Engineer: The binder covers a patch of strands and adjoining loops on the Big-1 domain of YeeJ, an inverse autotransporter adhesin from Escherichia coli O157:H7.

The target is: VASFIADPSTIAATNSDLSTLKATVEDGSGNLIEGLTVYFALKSGSATLTSLTAVTDQNGIATTSVRGAITGSVTVSAVTTAGGMQTVDITLV

The starting nanobody is: QLQLVESGGGLVQAGGSMRLSCAASRNIIRFRVGWHRQAPGKQRELVAKILQDRPHYADSVKGRFTISRDNTKNTVYLQMNSLKVEDTAVYYCAAWDLFTSDDYWGQGTQVTVSS

Structure prediction before any mutation:
Amino acid sequence: VASFIADPSTIAATNSDLSTLKATVEDGSGNLIEGLTVYFALKSGSATLTSLTAVTDQNGIATTSVRGAITGSVTVSAVTTAGGMQTVDITLV
Amino acid sequence: QLQLVESGGGLVQAGGSMRLSCAASRNIIRFRVGWHRQAPGKQRELVAKILQDRPHYADSVKGRFTISRDNTKNTVYLQMNSLKVEDTAVYYCAAWDLFTSDDYWGQGTQVTVSS
Repeated sequence: VASFIADPSTIAATNSDLSTLKATVEDGSGNLIEGLTVYFALKSGSATLTSLTAVTDQNGIATTSVRGAITGSVTVSAVTTAGGMQTVDITLV
Repeated sequence: QLQLVESGGGLVQAGGSMRLSCAASRNIIRFRVGWHRQAPGKQRELVAKILQDRPHYADSVKGRFTISRDNTKNTVYLQMNSLKVEDTAVYYCAAWDLFTSDDYWGQGTQVTVSS
């Protein structure tokens, strides 16, 4: 995983407000990888992922979202079978 | 909407150095950003791009040019060292939104390398 980004990175702790999470996957030469499964996991904090997996599109991007009801920091990881875990932090307020 | 404004171009002698800057009108964290150039009579070509902290370079500039970004200043930089006459071109800042797939381009800044 070359990049893992949340936007918005701060959401309301209403269990309805969503942050969109996008993982971008490249090979070692910087070529985008389409059709690869990305696995998302909650590493810390209390939150719900809309999906635990997504397949990279033609731009090498796999997408999920997260919500939560408890204020604090949430960390989500993204990893593929090729490795290269990345994390991102979301703030619930 | 994202606006990009390049600065730092001008005339430089061969072997010299120059730094280009690209000021963005908003936070650029969710963007792939980069520099392209177009010499007279040639197609526009990628010079360098950066995704988060992961840069990539055209072969013609590897080892001489360095791309960087400062997200706190919403700014992208291109440090150009050991400049050659063939580096003469209009240099464009570009950004690609990872969330919408929209492209954004600056107006360009001229770099002229004289021997």

Analyst: All structures and outcomes here are computed predictions, plausible but unmeasured. Numbering runs sequentially along each chain, without an antibody scheme.

Engineer: Each round alters the template, the best binder so far. Does S to Y at position 101 reduce affinity?

Analyst: No, predicted affinity rises slightly, and Y101 joins the template. This CDR3 serine only grazes target N59, whereas the longer tyrosine hydrogen-bonds to target D57 and rests against I61.

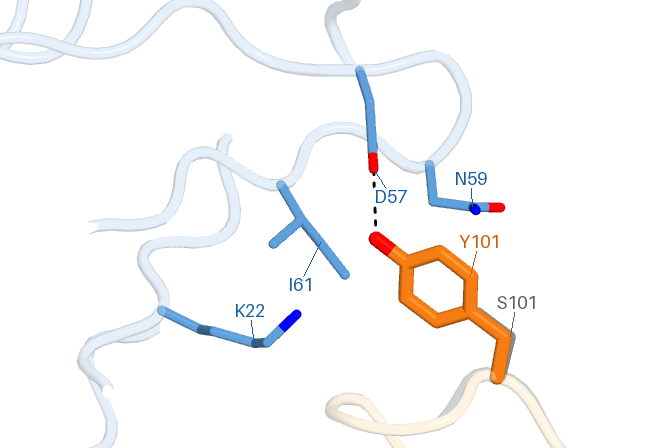
S to Y at position 101, old side chain gray and new orange, with target K22, D57, N59 and I61 in blue. In every panel, a dashed line is a polar contact in that particular model; a bond that most other predictions lack is treated as absent in the text.

Engineer: True or false: W to Q at position 96 weakens binding.

Analyst: Probably true, by the prediction, so W96 stays. The CDR3 tryptophan lies against target N59 and I61. Glutamine hydrogen-bonds to N59, and contacts appear elsewhere, but these may not repay the loss of a broad ring.

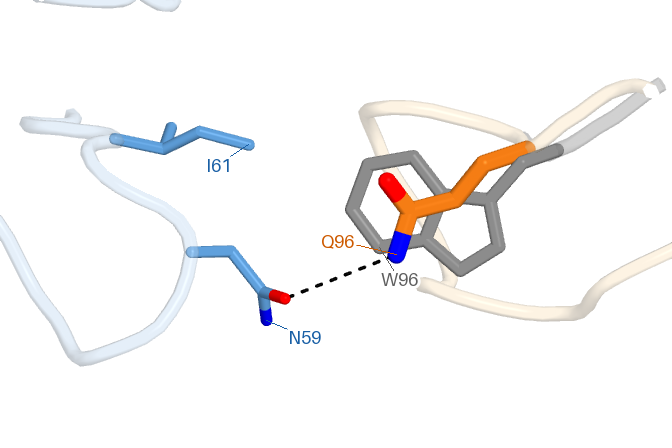
W to Q at position 96, with target N59 and I61.

Engineer: L to N at position 51: good idea or bad for binding?

Analyst: Bad; modelled binding drops. This CDR2 leucine sits against target S3 and T24, and asparagine yields no reliable pose. The spot seems to prefer a nonpolar side chain.

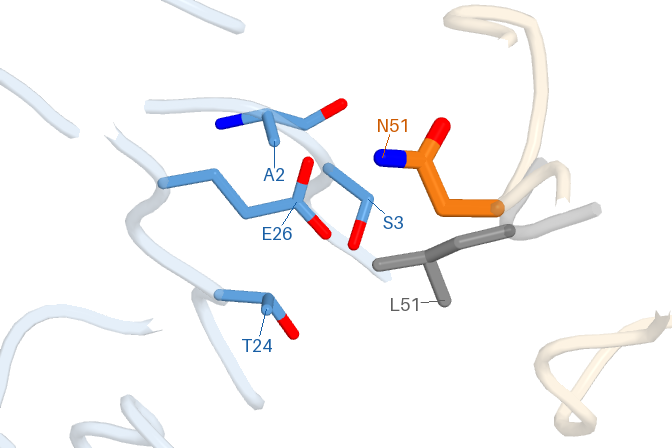
L to N at position 51, with target A2, S3, T24 and E26.

Engineer: Would F to Y at position 99 make binding weaker or stronger?

Analyst: Far weaker, the prediction says. This CDR3 phenylalanine nestles among target I5, D7, T20 and K22. The tyrosine variant cannot be placed confidently, perhaps because its hydroxyl finds no room or partner.

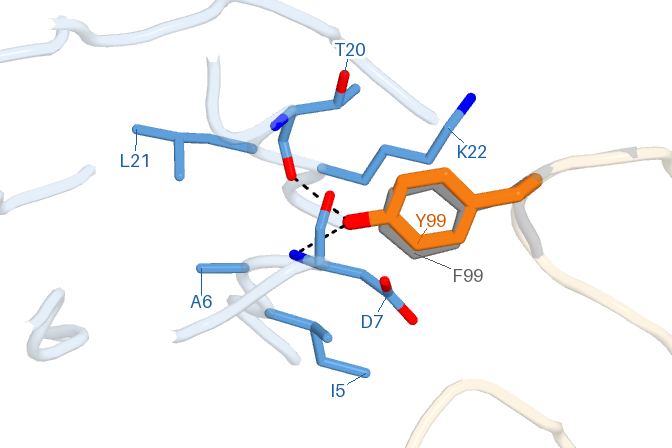
F to Y at position 99, with target I5, D7, T20 and K22.

Engineer: Is binding preserved, improved or reduced after R to Q at position 54?

Analyst: Preserved, as modelled, and the template keeps R54. Its CDR2 contact with target A2 fades with glutamine, while binder Y101 trades target I61 for a hydrogen bond to K22. The changes may offset each other.

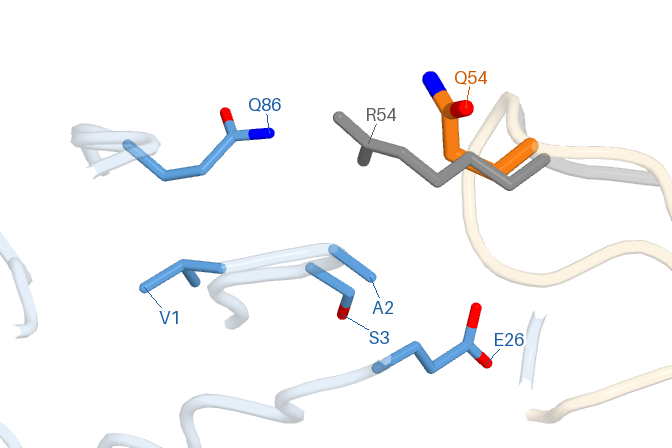
R to Q at position 54, with target A2, S3 and E26.

Engineer: Compare Y to A at position 101 with the template: which binds more tightly?

Analyst: The template is expected to. Alanine cannot reproduce tyrosine's contacts with target D57 and I61, and its pose is uncertain.

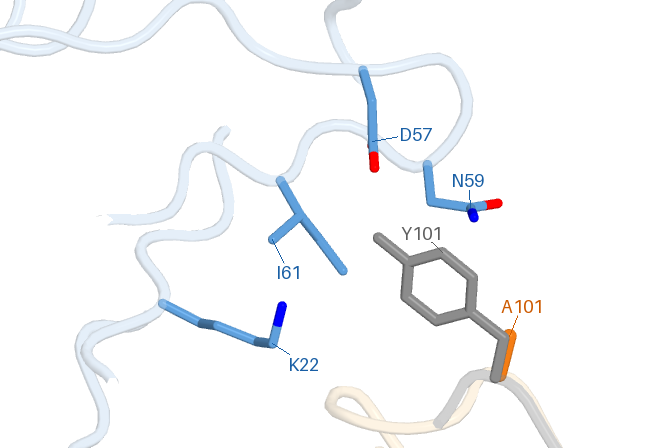
Y to A at position 101, with target D57, N59 and I61.

Engineer: Does F to S at position 99 reduce affinity?

Analyst: Yes, predicted affinity falls sharply, leaving no dependable pose. Small, polar serine presumably cannot fill the ring's place between target I5 and K22.

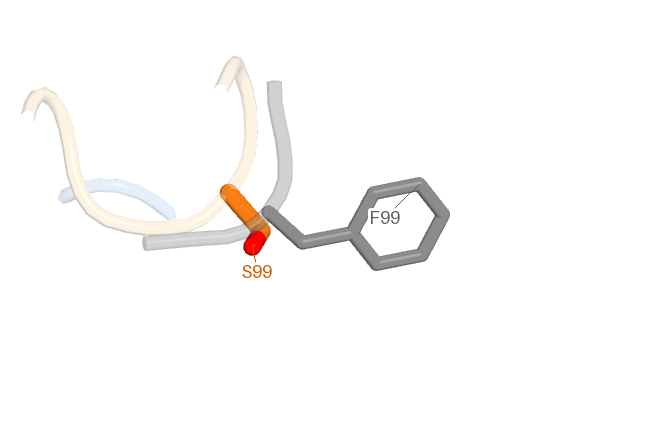
F to S at position 99, with the old binder laid onto the new pose.

Engineer: True or false: V to M at position 33 weakens binding.

Analyst: False; computed binding is slightly tighter, and M33 is carried forward. Neither residue at this CDR1 position steadily contacts the target. Binder L51 gains contact with target A2, so the effect may be indirect.

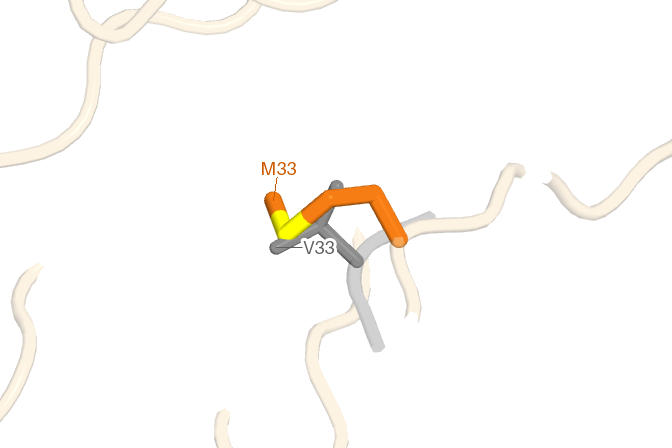
V to M at position 33, with no target residue close enough to draw.

Engineer: R to V at position 32: good idea or bad?

Analyst: Bad; predicted binding drops. This CDR1 arginine only brushes target L32, and the valine variant has no trustworthy pose. So faint a contact hardly explains the loss.

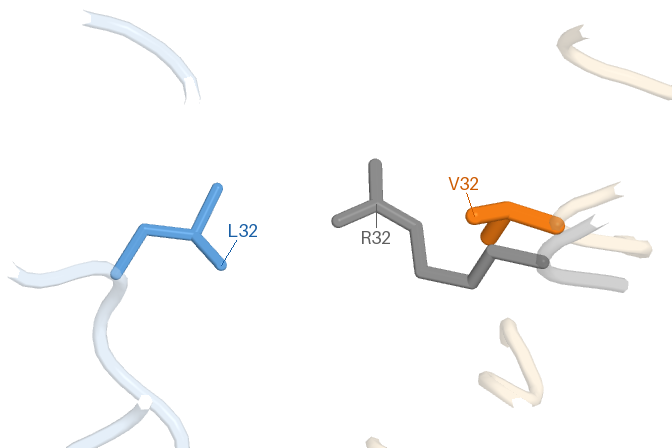
R to V at position 32, with target L32.

Engineer: Would Y to S at position 101 bind more weakly or more strongly than the template?

Analyst: Probably neither; the predictions are roughly equal, and Y101 stays. Serine gives up target D57 and I61 and merely skims N59, while binder L51 and H56 gain contacts with target E26 and S29. With M33 present, tyrosine seems dispensable, so losing the ring cannot by itself explain the alanine result.

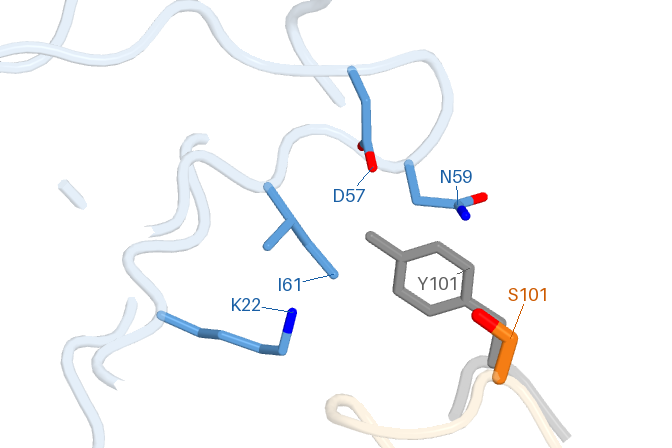
Y to S at position 101, with target D57, N59 and I61.

Engineer: Is binding preserved, improved or reduced after F to I at position 99?

Analyst: Greatly reduced in the prediction, with no convincing pose. Isoleucine is nonpolar but branched. Together with tyrosine and serine, it suggests that target I5, D7, T20 and K22 suit a flat ring without a polar tip.

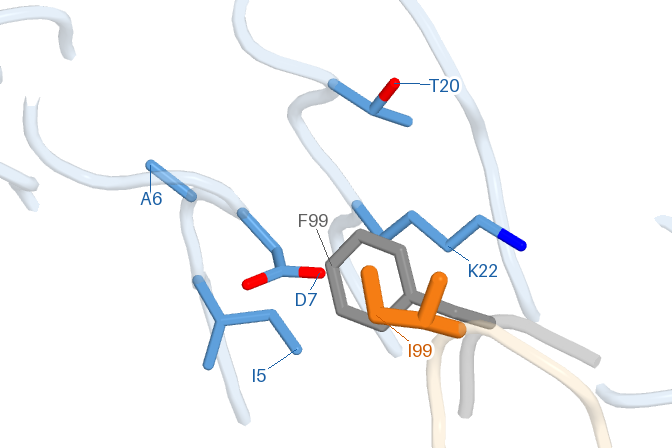
F to I at position 99, with target I5, D7, T20 and K22.

Engineer: Which binds more tightly, L to D at position 51 or the template?

Analyst: The template, by a wide predicted margin. Leucine now covers target A2, S3 and T24, while aspartate leaves the pose unresolved. It is polar like asparagine, and its charge may also repel nearby target E26.

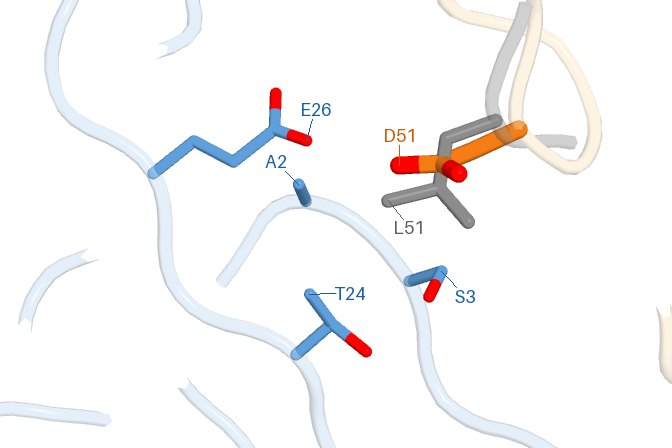
L to D at position 51, with target A2, S3, T24 and E26.

Engineer: Does Q to E at position 52 reduce affinity?

Analyst: Yes, computed affinity falls. Both CDR2 residues touch target S3 and I5 and hydrogen-bond to S3 and the F4 backbone. Elsewhere, hydrogen bonds appear while packing against target A2 and I61 diminishes. The contacts give no clear explanation, though added negative charge may suit this acidic surface poorly.

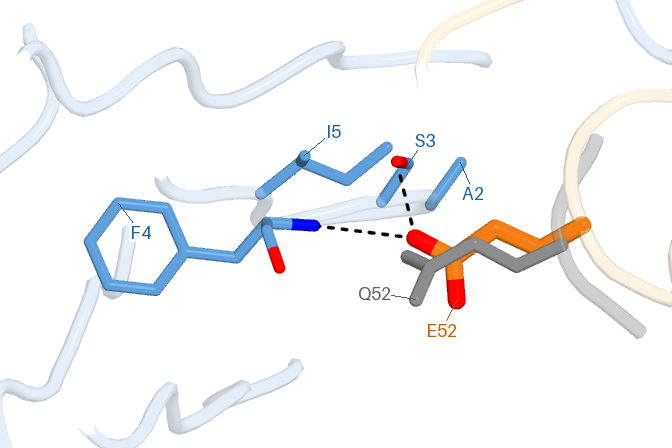
Q to E at position 52, with target S3, F4 and I5.

Engineer: True or false: R to Y at position 32 weakens binding.

Analyst: False; predicted binding is far tighter, and Y32 enters the template. Where arginine scarcely reaches target L32, tyrosine hydrogen-bonds to target E26. Binder K49, H56 and W96 gain packing against target G30, E26 and L32 respectively, although binder Q52 loses its hold on target S3 and F4. A rigid ring bearing a hydroxyl, which neither arginine nor valine offers, may seat the binder against this loop.

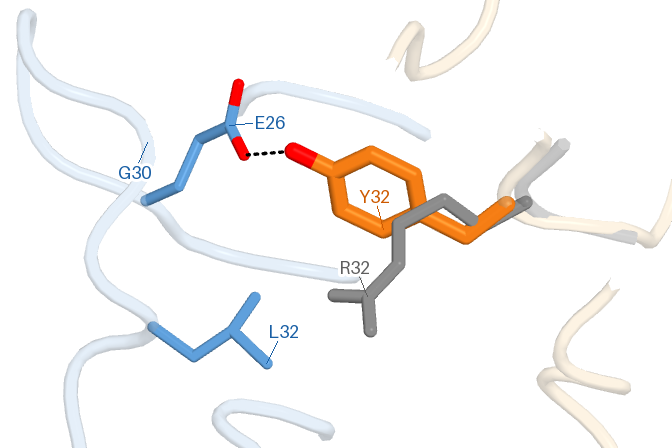
R to Y at position 32, with target E26, G30 and L32.

Engineer: D to E at position 102: good idea or bad?

Analyst: Neither, really. Modelled binding holds steady, and D102 stays. Neither acid at this CDR3 position makes lasting target contact, so the extra length probably matters little.

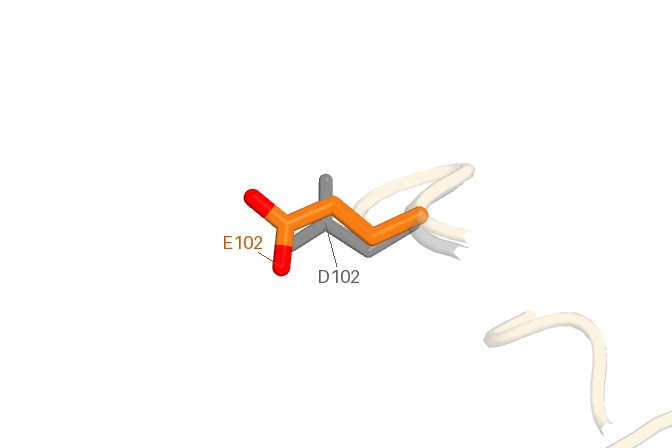
D to E at position 102, with no target residue close enough to draw.

Engineer: Which design is best overall?

Analyst: The one combining Y32, M33 and Y101. It is predicted to bind far better than the start, with a confidently modelled interface.

Its sequence is: QLQLVESGGGLVQAGGSMRLSCAASRNIIRFYMGWHRQAPGKQRELVAKILQDRPHYADSVKGRFTISRDNTKNTVYLQMNSLKVEDTAVYYCAAWDLFTYDDYWGQGTQVTVSS

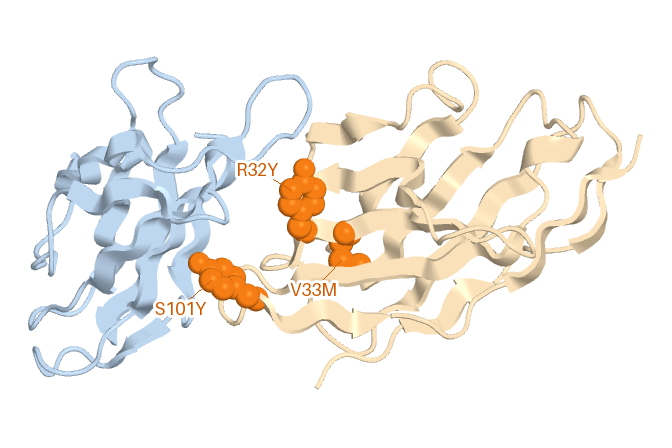
The final complex, target pale blue and binder pale orange, with the replacements Y32, M33 and Y101 as orange spheres.

Engineer: What does this target want from a binder?

Analyst: The predictions favor nonpolar side chains on the strands: phenylalanine at binder position 99 against target I5, D7, T20 and K22, and leucine at 51 over target A2, S3 and T24. Tryptophan at 96, against target L32 and N59, is probably preferred too.

They also favor tyrosine at binder position 32, hydrogen-bonded to target E26. Binder H56 and R54 engage that same acid, and binder R30 forms a salt bridge with target D7, though no round shows these three to be essential. Binder M33 and Y101 offer small gains at most.

The predictions argue against tyrosine, serine or isoleucine at binder position 99, asparagine or aspartate at 51, glutamate at 52, valine at 32 and alanine at 101.